Side-chain changes in a nanobody modelled against a Pseudomonas Rap1a domain protein

An arginine projects from a helix of the target, a Rap1a immunity protein domain-containing protein from Pseudomonas, and meets two loops of the starting nanobody. Around it lies a mixture of acidic, aromatic and small nonpolar residues. All structures and effects on binding described here are computed, not measured.

Target sequence: MIKRIGLIALVSLLSCGQALADGHNLLMACKMIGQKIPTDDYSAFESGLCIGLVQGVRQTLVAYADLLPKEQRICVSPAVNNKDSVRIVVNYLEAHPNQLYLPETTLAIQAHREAFFCK

Starting nanobody: QVQLVETGGGLVQAGGSLRLSCAASGRTYAINSMAWFRQAPGTEREFVALIDWDGDTKYADSVKGRFVISRDNDKNMAYLQMNSLKSEDTAIYYCGAANFDASYKPNDLDLYQYWGQGTQVTVSS

The predicted pose of the binder on its target:
């Protein structure tokens, strides 16, 4: 009984315990976008990961706004683009160095909620 | 989250100059566009000038060549240098700010997330 439950719980923990990229990874990737000449293919790839993540976070928050409490929503005018999202995320991360251990998606969500709050 | 405070208003003779300052405090690290608006009695608040984080500017036609907007990102300040003042420049001047680039529609009041309380500018004939 106990060994079987322990094995099931261990398998569940292994499935849920995957490492997540954190704020250090996100900050590094998003700062590469400011470079005029990529140093290598890795820099171009990391820039793409940054843009994809911030665009995905922003659009998901907008798409699911009706299912969120007001304080968790964002309000985004048509003028807001990926450059804006990258900027507010980088600036948020630089302003919160003690939080960079948090998952990158958590930090991107927090940055968007703070920057694009609803009136 | 962010407070904007305007200073530098006052009484000035036509043809004179005045410099307005807008100080931002609080969680200022996300501010992109900073802008000046003005409102005379019985009118709507009208756009004067905008500067974005990168230093790019836009001006209303009525002030081009006379007013200069600038900013100091390290101090979280925006400035409006007003030269060759006319009586029609008399208004309350408001500082507005947005956490994104509002230069797409700089005169759309709904784009600005933060507002100051305003400073009076009076230009005597």
């Amino acid at each position: 009984m106990i060994k079987r439950i322990g094995l099931i719980a261990l398998v569940s923990l292994l499935s849920c315990g995957q490492a997540l990229a954190d704020g250090h990874n996100l900050l590094m990737a998003c700062k590469m976008i400011g470079q005029k000449i990529p140093t290598d293919d890795y820099s171009a790839f990391e820039s793409g990961l940054c843009i994809g993540l911030v665009q995905g976070v922003r659009q998901t928050l907008v798409a699911y706004a009706d299912l969120l409490p007001k304080e968790q929503r964002i309000c985004v005018s048509p003028a807001v683009n990926n450059k804006d999202s990258v900027r507010i995320v980088v600036n948020y991360l630089e302003a919160h160095p003690n939080q960079l251990y948090l998952p990158e998606t958590t930090l991107a969500i927090q940055a968007h909620r703070e920057a694009f709050f609803c009136k | 989250q962010v407070q904007l405070v305007e200073t530098g208003g006052g009484l000035v003779q036509a043809g004179g100059s005045l410099r307005l300052s807008c100080a931002a405090s609080g969680r200022t690290y996300a501010i992109n566009s900073m802008a000046w608006f003005r409102q005379a009695p019985g009118t709507e608040r009208e756009f004067v000038a905008l500067i974005d984080w990168d230093g790019d500017t836009k001006y209303a036609d009525s002030v081009k060549g006379r007013f200069v907007i600038s900013r100091d990102n390290d101090k979280n300040m925006a400035y409006l240098q007003m030269n060759s003042l006319k009586s029609e420049d008399t208004a309350i001047y408001y500082c507005g700010a947005a956490n994104f680039d509002a230069s797409y529609k700089p005169n759309d009041l709904d784009l600005y997330q933060y507002w100051g309380q305003g400073t009076q500018v009076t230009v005597s004939s």

Numbering runs sequentially along each chain and follows no antibody scheme. At the outset, CDR1 and CDR2 meet that arginine, target R87, while CDR3 reaches target residues from S77 to D84 and from A115 to K119. Every change is in the binder, and each step builds on the current lead, the best design up to that point.

Step 1 combines A30Y, W53D and D110E and is predicted to strengthen binding. In CDR1, A30 offers only a backbone hydrogen bond to target R87. Y30 keeps it, lies against target I88, Y92, E114 and A115, and hydrogen-bonds to E114. In CDR2, D53 touches R87 as the tryptophan does and adds a salt bridge, while CDR3 residue 110 only grazes target K119 in either form. Binder Y29 gives up its packing with Y92 and E114, and F100 its contact with target A79. Covering a largely nonpolar patch with tyrosine is a plausible gain, though this step cannot apportion credit. All three changes are carried forward.

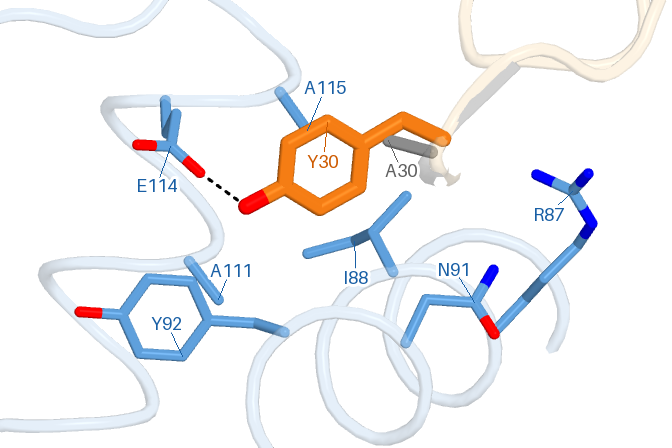
A30Y beside target R87, I88, Y92, E114 and A115, with the old side chain gray, the new one orange and target residues blue. In every panel, a dashed line is a polar contact in that particular model; the description keeps to bonds found in a majority of the models.

With N99E and Y114L, both in CDR3, step 2 ranks far worse. In the current lead, N99 rests on target A115 and hydrogen-bonds to its backbone, and Y114 lies against target F117. The variant cannot be placed reliably, so any explanation is an inference: glutamate lacks the amide's hydrogen-bond donor, and leucine lacks the broad aromatic face. Neither is kept.

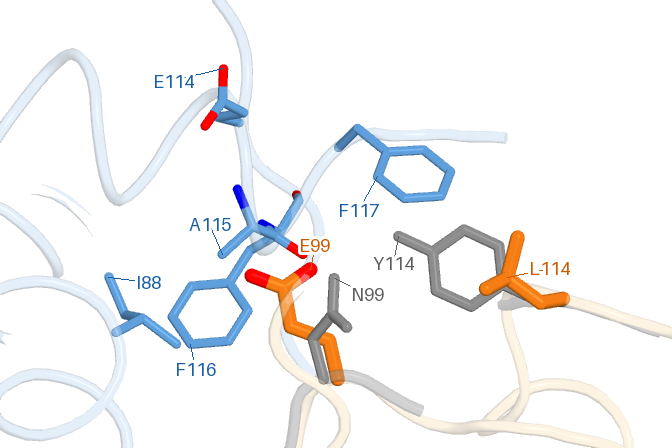
N99E and Y114L, overlaid on the earlier design's pose, near target E114, A115 and F117.

Step 3 introduces D54L and Y104S, and the design is more likely to bind, by the model. It loses the salt bridge from CDR2 D54 to target K83 and the contact of CDR3 Y104 with target A79, and neither new residue holds a lasting contact. The backbone hydrogen bond to target K119 shifts from binder Y112 to Q113, which leaves target F117. These contacts do not explain the gain. Both changes join the current lead.

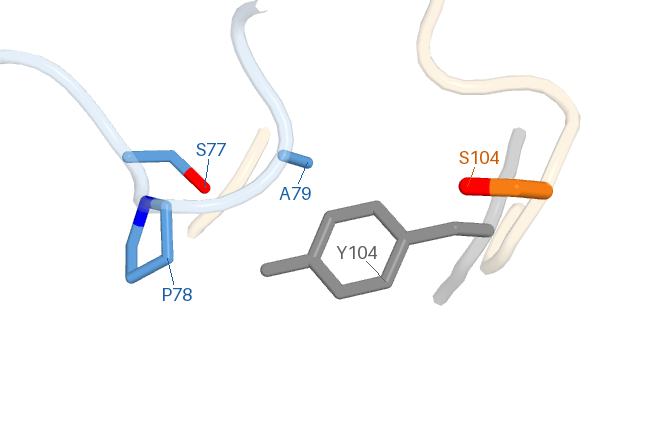
Y104S near target S77, P78 and A79.

Y29F, F100L and L111M, in step 4, are predicted to weaken binding greatly. Beforehand, binder Y29 touches target N91 and A95 and hydrogen-bonds to E114, F100 sits against target S77, V80, D84 and F116, and L111 skims S77 and A79. No dependable arrangement emerges afterwards. The lost hydroxyl at 29 or the lost ring at 100 could be responsible, but their effects cannot be separated from that of the methionine. The set is dropped.

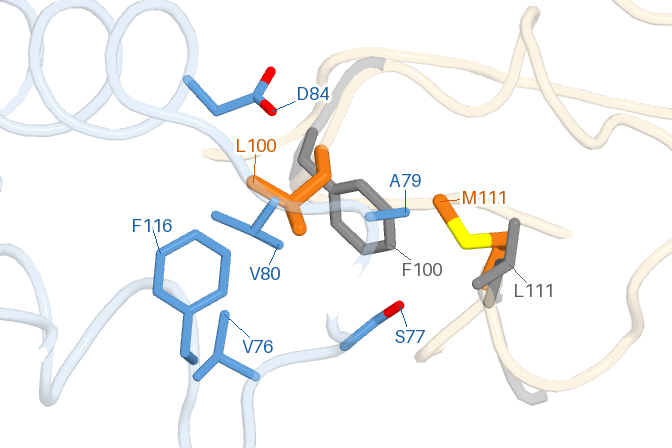
F100L and L111M, overlaid on the earlier design's pose, with target S77, A79, V80, D84 and F116.

Step 5 makes the single change Y30W and ranks far worse. Tryptophan covers the same four target residues and keeps the backbone bond to R87, but makes no hydrogen bond to E114. Binder Y29 also loses its bond to E114, R27 its packing there, and Q113 its backbone bond to target K119. Aromatic bulk alone seems insufficient: tyrosine probably supplies both a well-placed hydroxyl and a size that its neighbours can accommodate. Y30 stays.

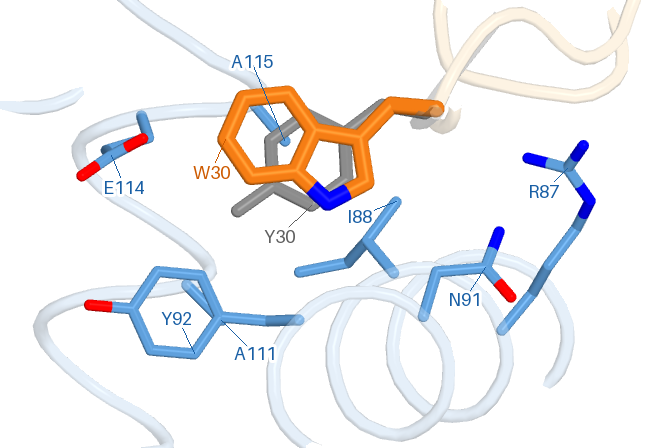
Y30W among target I88, Y92, E114 and A115.

In step 6, Y30A, A98S and L111E leave the design much less likely to bind, by the model. A30 retains only the backbone bond to target R87. Residue 98 has no stable contact before or after, and E111 gains a hydrogen bond to target S77. Binder Y29 settles back onto target E114 and Q113 onto F117, and the K119 bond returns to binder Y112. Losing the tyrosine's packing and hydrogen bond is the likeliest cause, although it is not isolated here. None of these changes is retained.

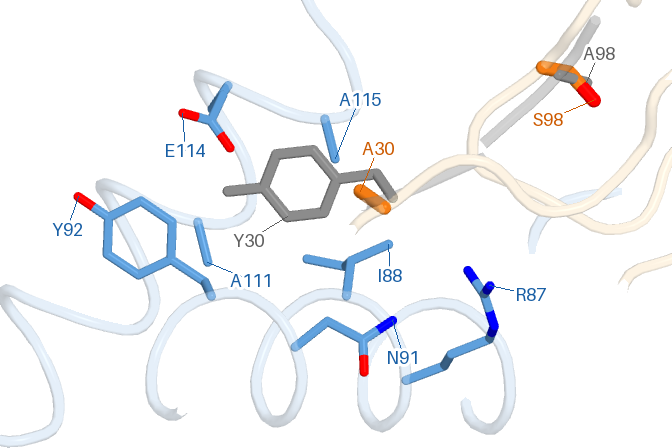
Y30A and A98S, with target R87, I88, Y92, E114 and A115.

Step 7, comprising N99D, F100Y and L111I, ranks far worse and is set aside. The model finds no trustworthy placement for it. Aspartate cannot donate the hydrogen bond that N99 presumably gives the backbone of target A115, and tyrosine adds a hydroxyl to a ring that lies against target V80, D84 and F116. Either could be costly, and a contribution from the peripheral I111 is not excluded.

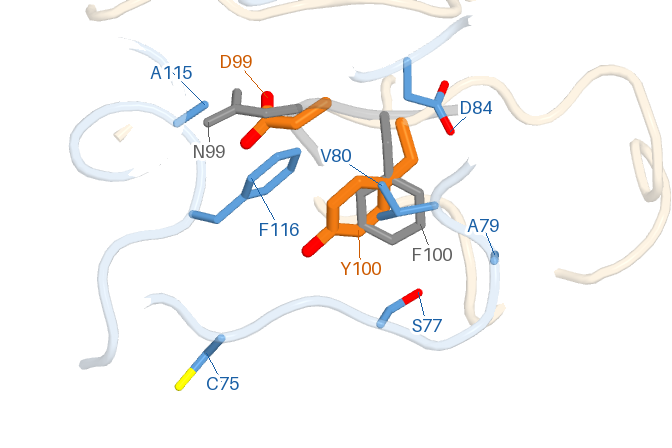
F100Y and N99D near target V80, D84, A115 and F116.

For R27Y, D53Y and Q113W in step 8, the prediction is much weaker binding. The current lead has salt bridges from R27 to target E114 and from D53 to target R87, while Q113 hydrogen-bonds to the backbone of target A115 and, through its own backbone, to K119. The variant's position is uncertain. Three bulky aromatics may disrupt polar pairings or crowd the interface, and all are discarded.

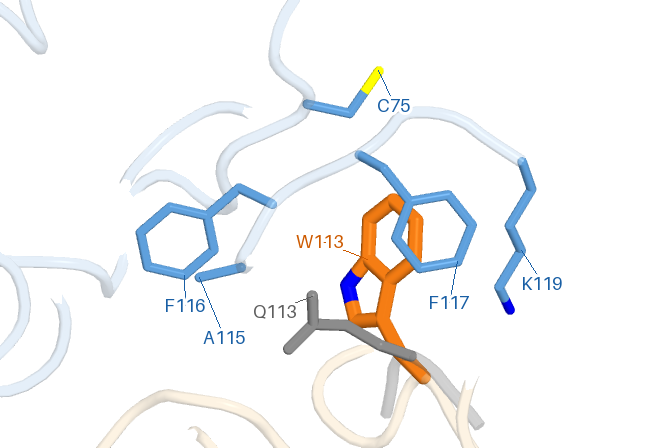
Q113W beside target A115, F116, F117 and K119.

Step 9 tries F100W alone, which ranks worse. Tryptophan still meets target V80, D84 and F116 but loses S77. The larger ring appears to match this surface less closely, and phenylalanine remains.

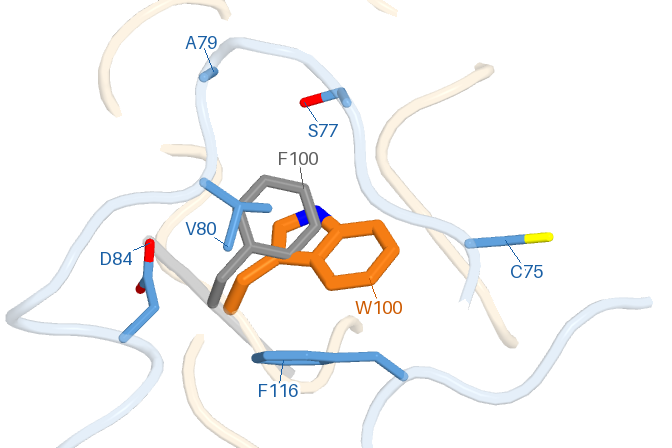
F100W with target S77, V80, D84 and F116.

Y114W, in step 10, is predicted to weaken binding sharply. In the current lead, binder Y114 only brushes target A115, yet the tryptophan variant has no reliable bound arrangement. So light a contact does not explain the loss, though the larger ring might disturb the base of CDR3. The tyrosine is kept.

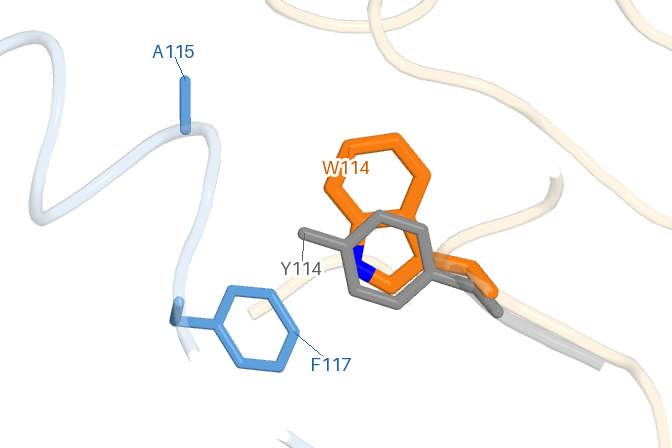
Y114W near target A115 and F117.

Step 11 makes R27K and ranks about the same. Like arginine, lysine lies against target E114 and forms a salt bridge with it, suggesting that either long, positive side chain serves at this CDR1 position. The current lead keeps R27.

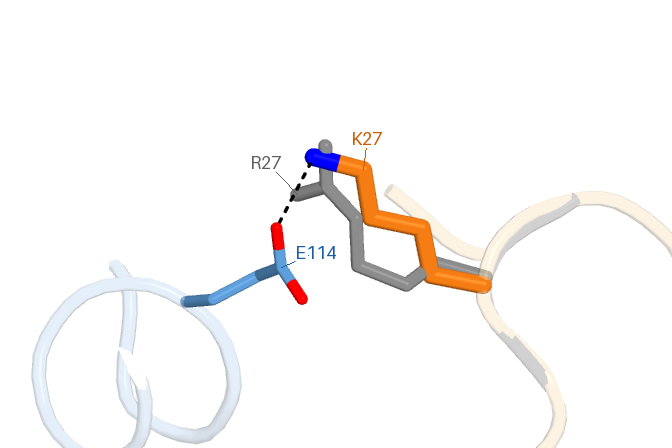
R27K beside target E114.

Step 12 pairs Y30D with D53G, and by the model the result is far less likely to bind. It removes the ring covering target I88 and Y92 and the salt bridge to target R87, and no convincing complex is found. Aspartate at 30 would put a negative charge on a largely nonpolar patch beside target E114, a probable mismatch, though the glycine may also contribute. Both are rejected.

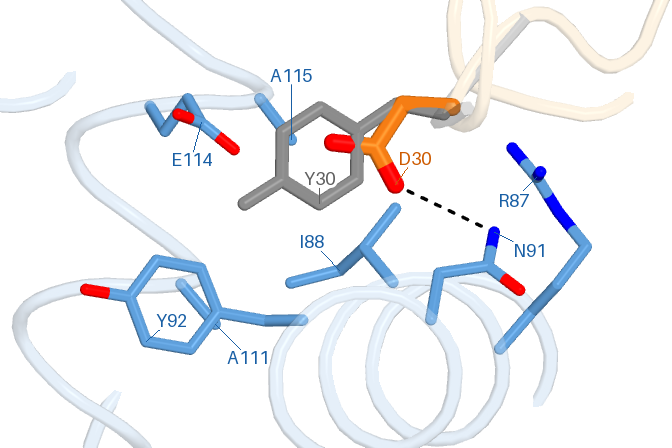
Y30D among target I88, Y92, E114 and A115.

In step 13, L111D is predicted to strengthen binding. Where leucine only skims target S77 and A79, aspartate hydrogen-bonds to S77. Binder F100 regains target A79, Q113 regains F117, and the backbone bond to K119 passes from Q113 to Y112. A short acceptor seems to suit this serine. Glutamate also bonds to it in step 6, where the loss of Y30 may mask any benefit. D111 enters the current lead.

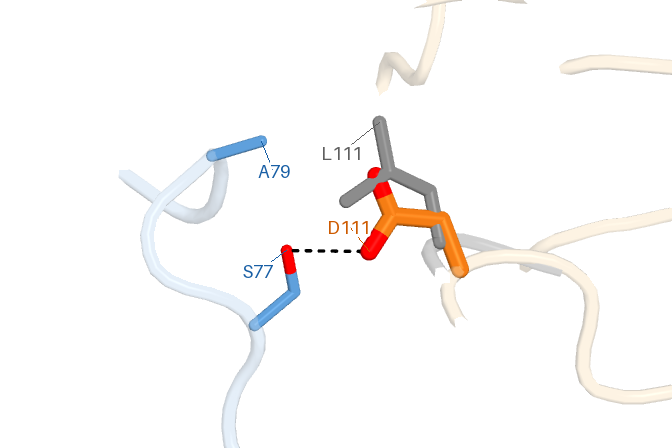
L111D next to target S77 and A79.

Step 14, I31V, leaves predicted binding essentially unchanged. This CDR1 residue bonds to target R87 through its backbone in both forms, so shortening the side chain probably matters little. I31 is retained.

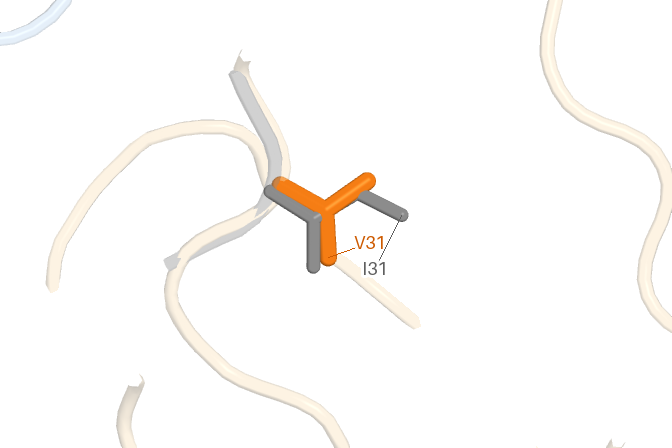
I31V, with no target residue close enough to be drawn.

With D53N, step 15 ranks about level with the current lead. Asparagine stays against target R87 but gives up the salt bridge, which suggests that the charge contributes little in this setting. D53 stays.

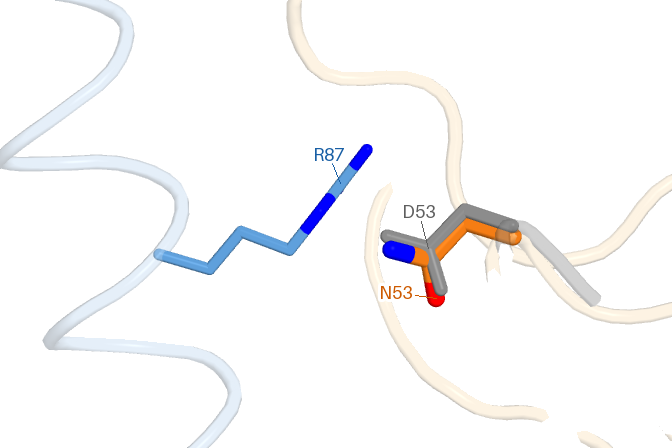
D53N beside target R87.

The best design overall is that of step 13, carrying A30Y, W53D, D54L, Y104S, D110E and L111D. It ranks far better than the start, and its interface is predicted with confidence.

Final nanobody: QVQLVETGGGLVQAGGSLRLSCAASGRTYYINSMAWFRQAPGTEREFVALIDDLGDTKYADSVKGRFVISRDNDKNMAYLQMNSLKSEDTAIYYCGAANFDASSKPNDLEDYQYWGQGTQVTVSS

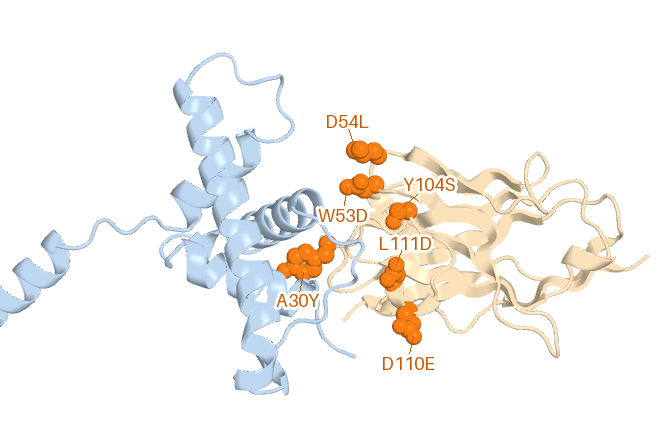
The whole final complex, with the target pale blue, the binder pale orange and side chains that differ from the start as orange spheres.

Against this target, the predictions favor two well-fitted aromatic residues surrounded by polar contacts. Binder position 30 does best with tyrosine, which covers target I88, Y92 and A115 and hydrogen-bonds to E114. Position 100 does best with phenylalanine, against target S77, A79, V80, D84 and F116. Aspartate at 111 is favored over leucine as a partner for target S77. There is latitude for arginine or lysine at 27, isoleucine or valine at 31, and aspartate or asparagine at 53. Binder Y29, N99 and Q113 supply hydrogen bonds that seem worth preserving, although they are changed only in combinations. The predictions disfavor tryptophan at binder positions 30, 100 and 114 and, less conclusively, a small or acidic residue at 30 and an acidic one at 99.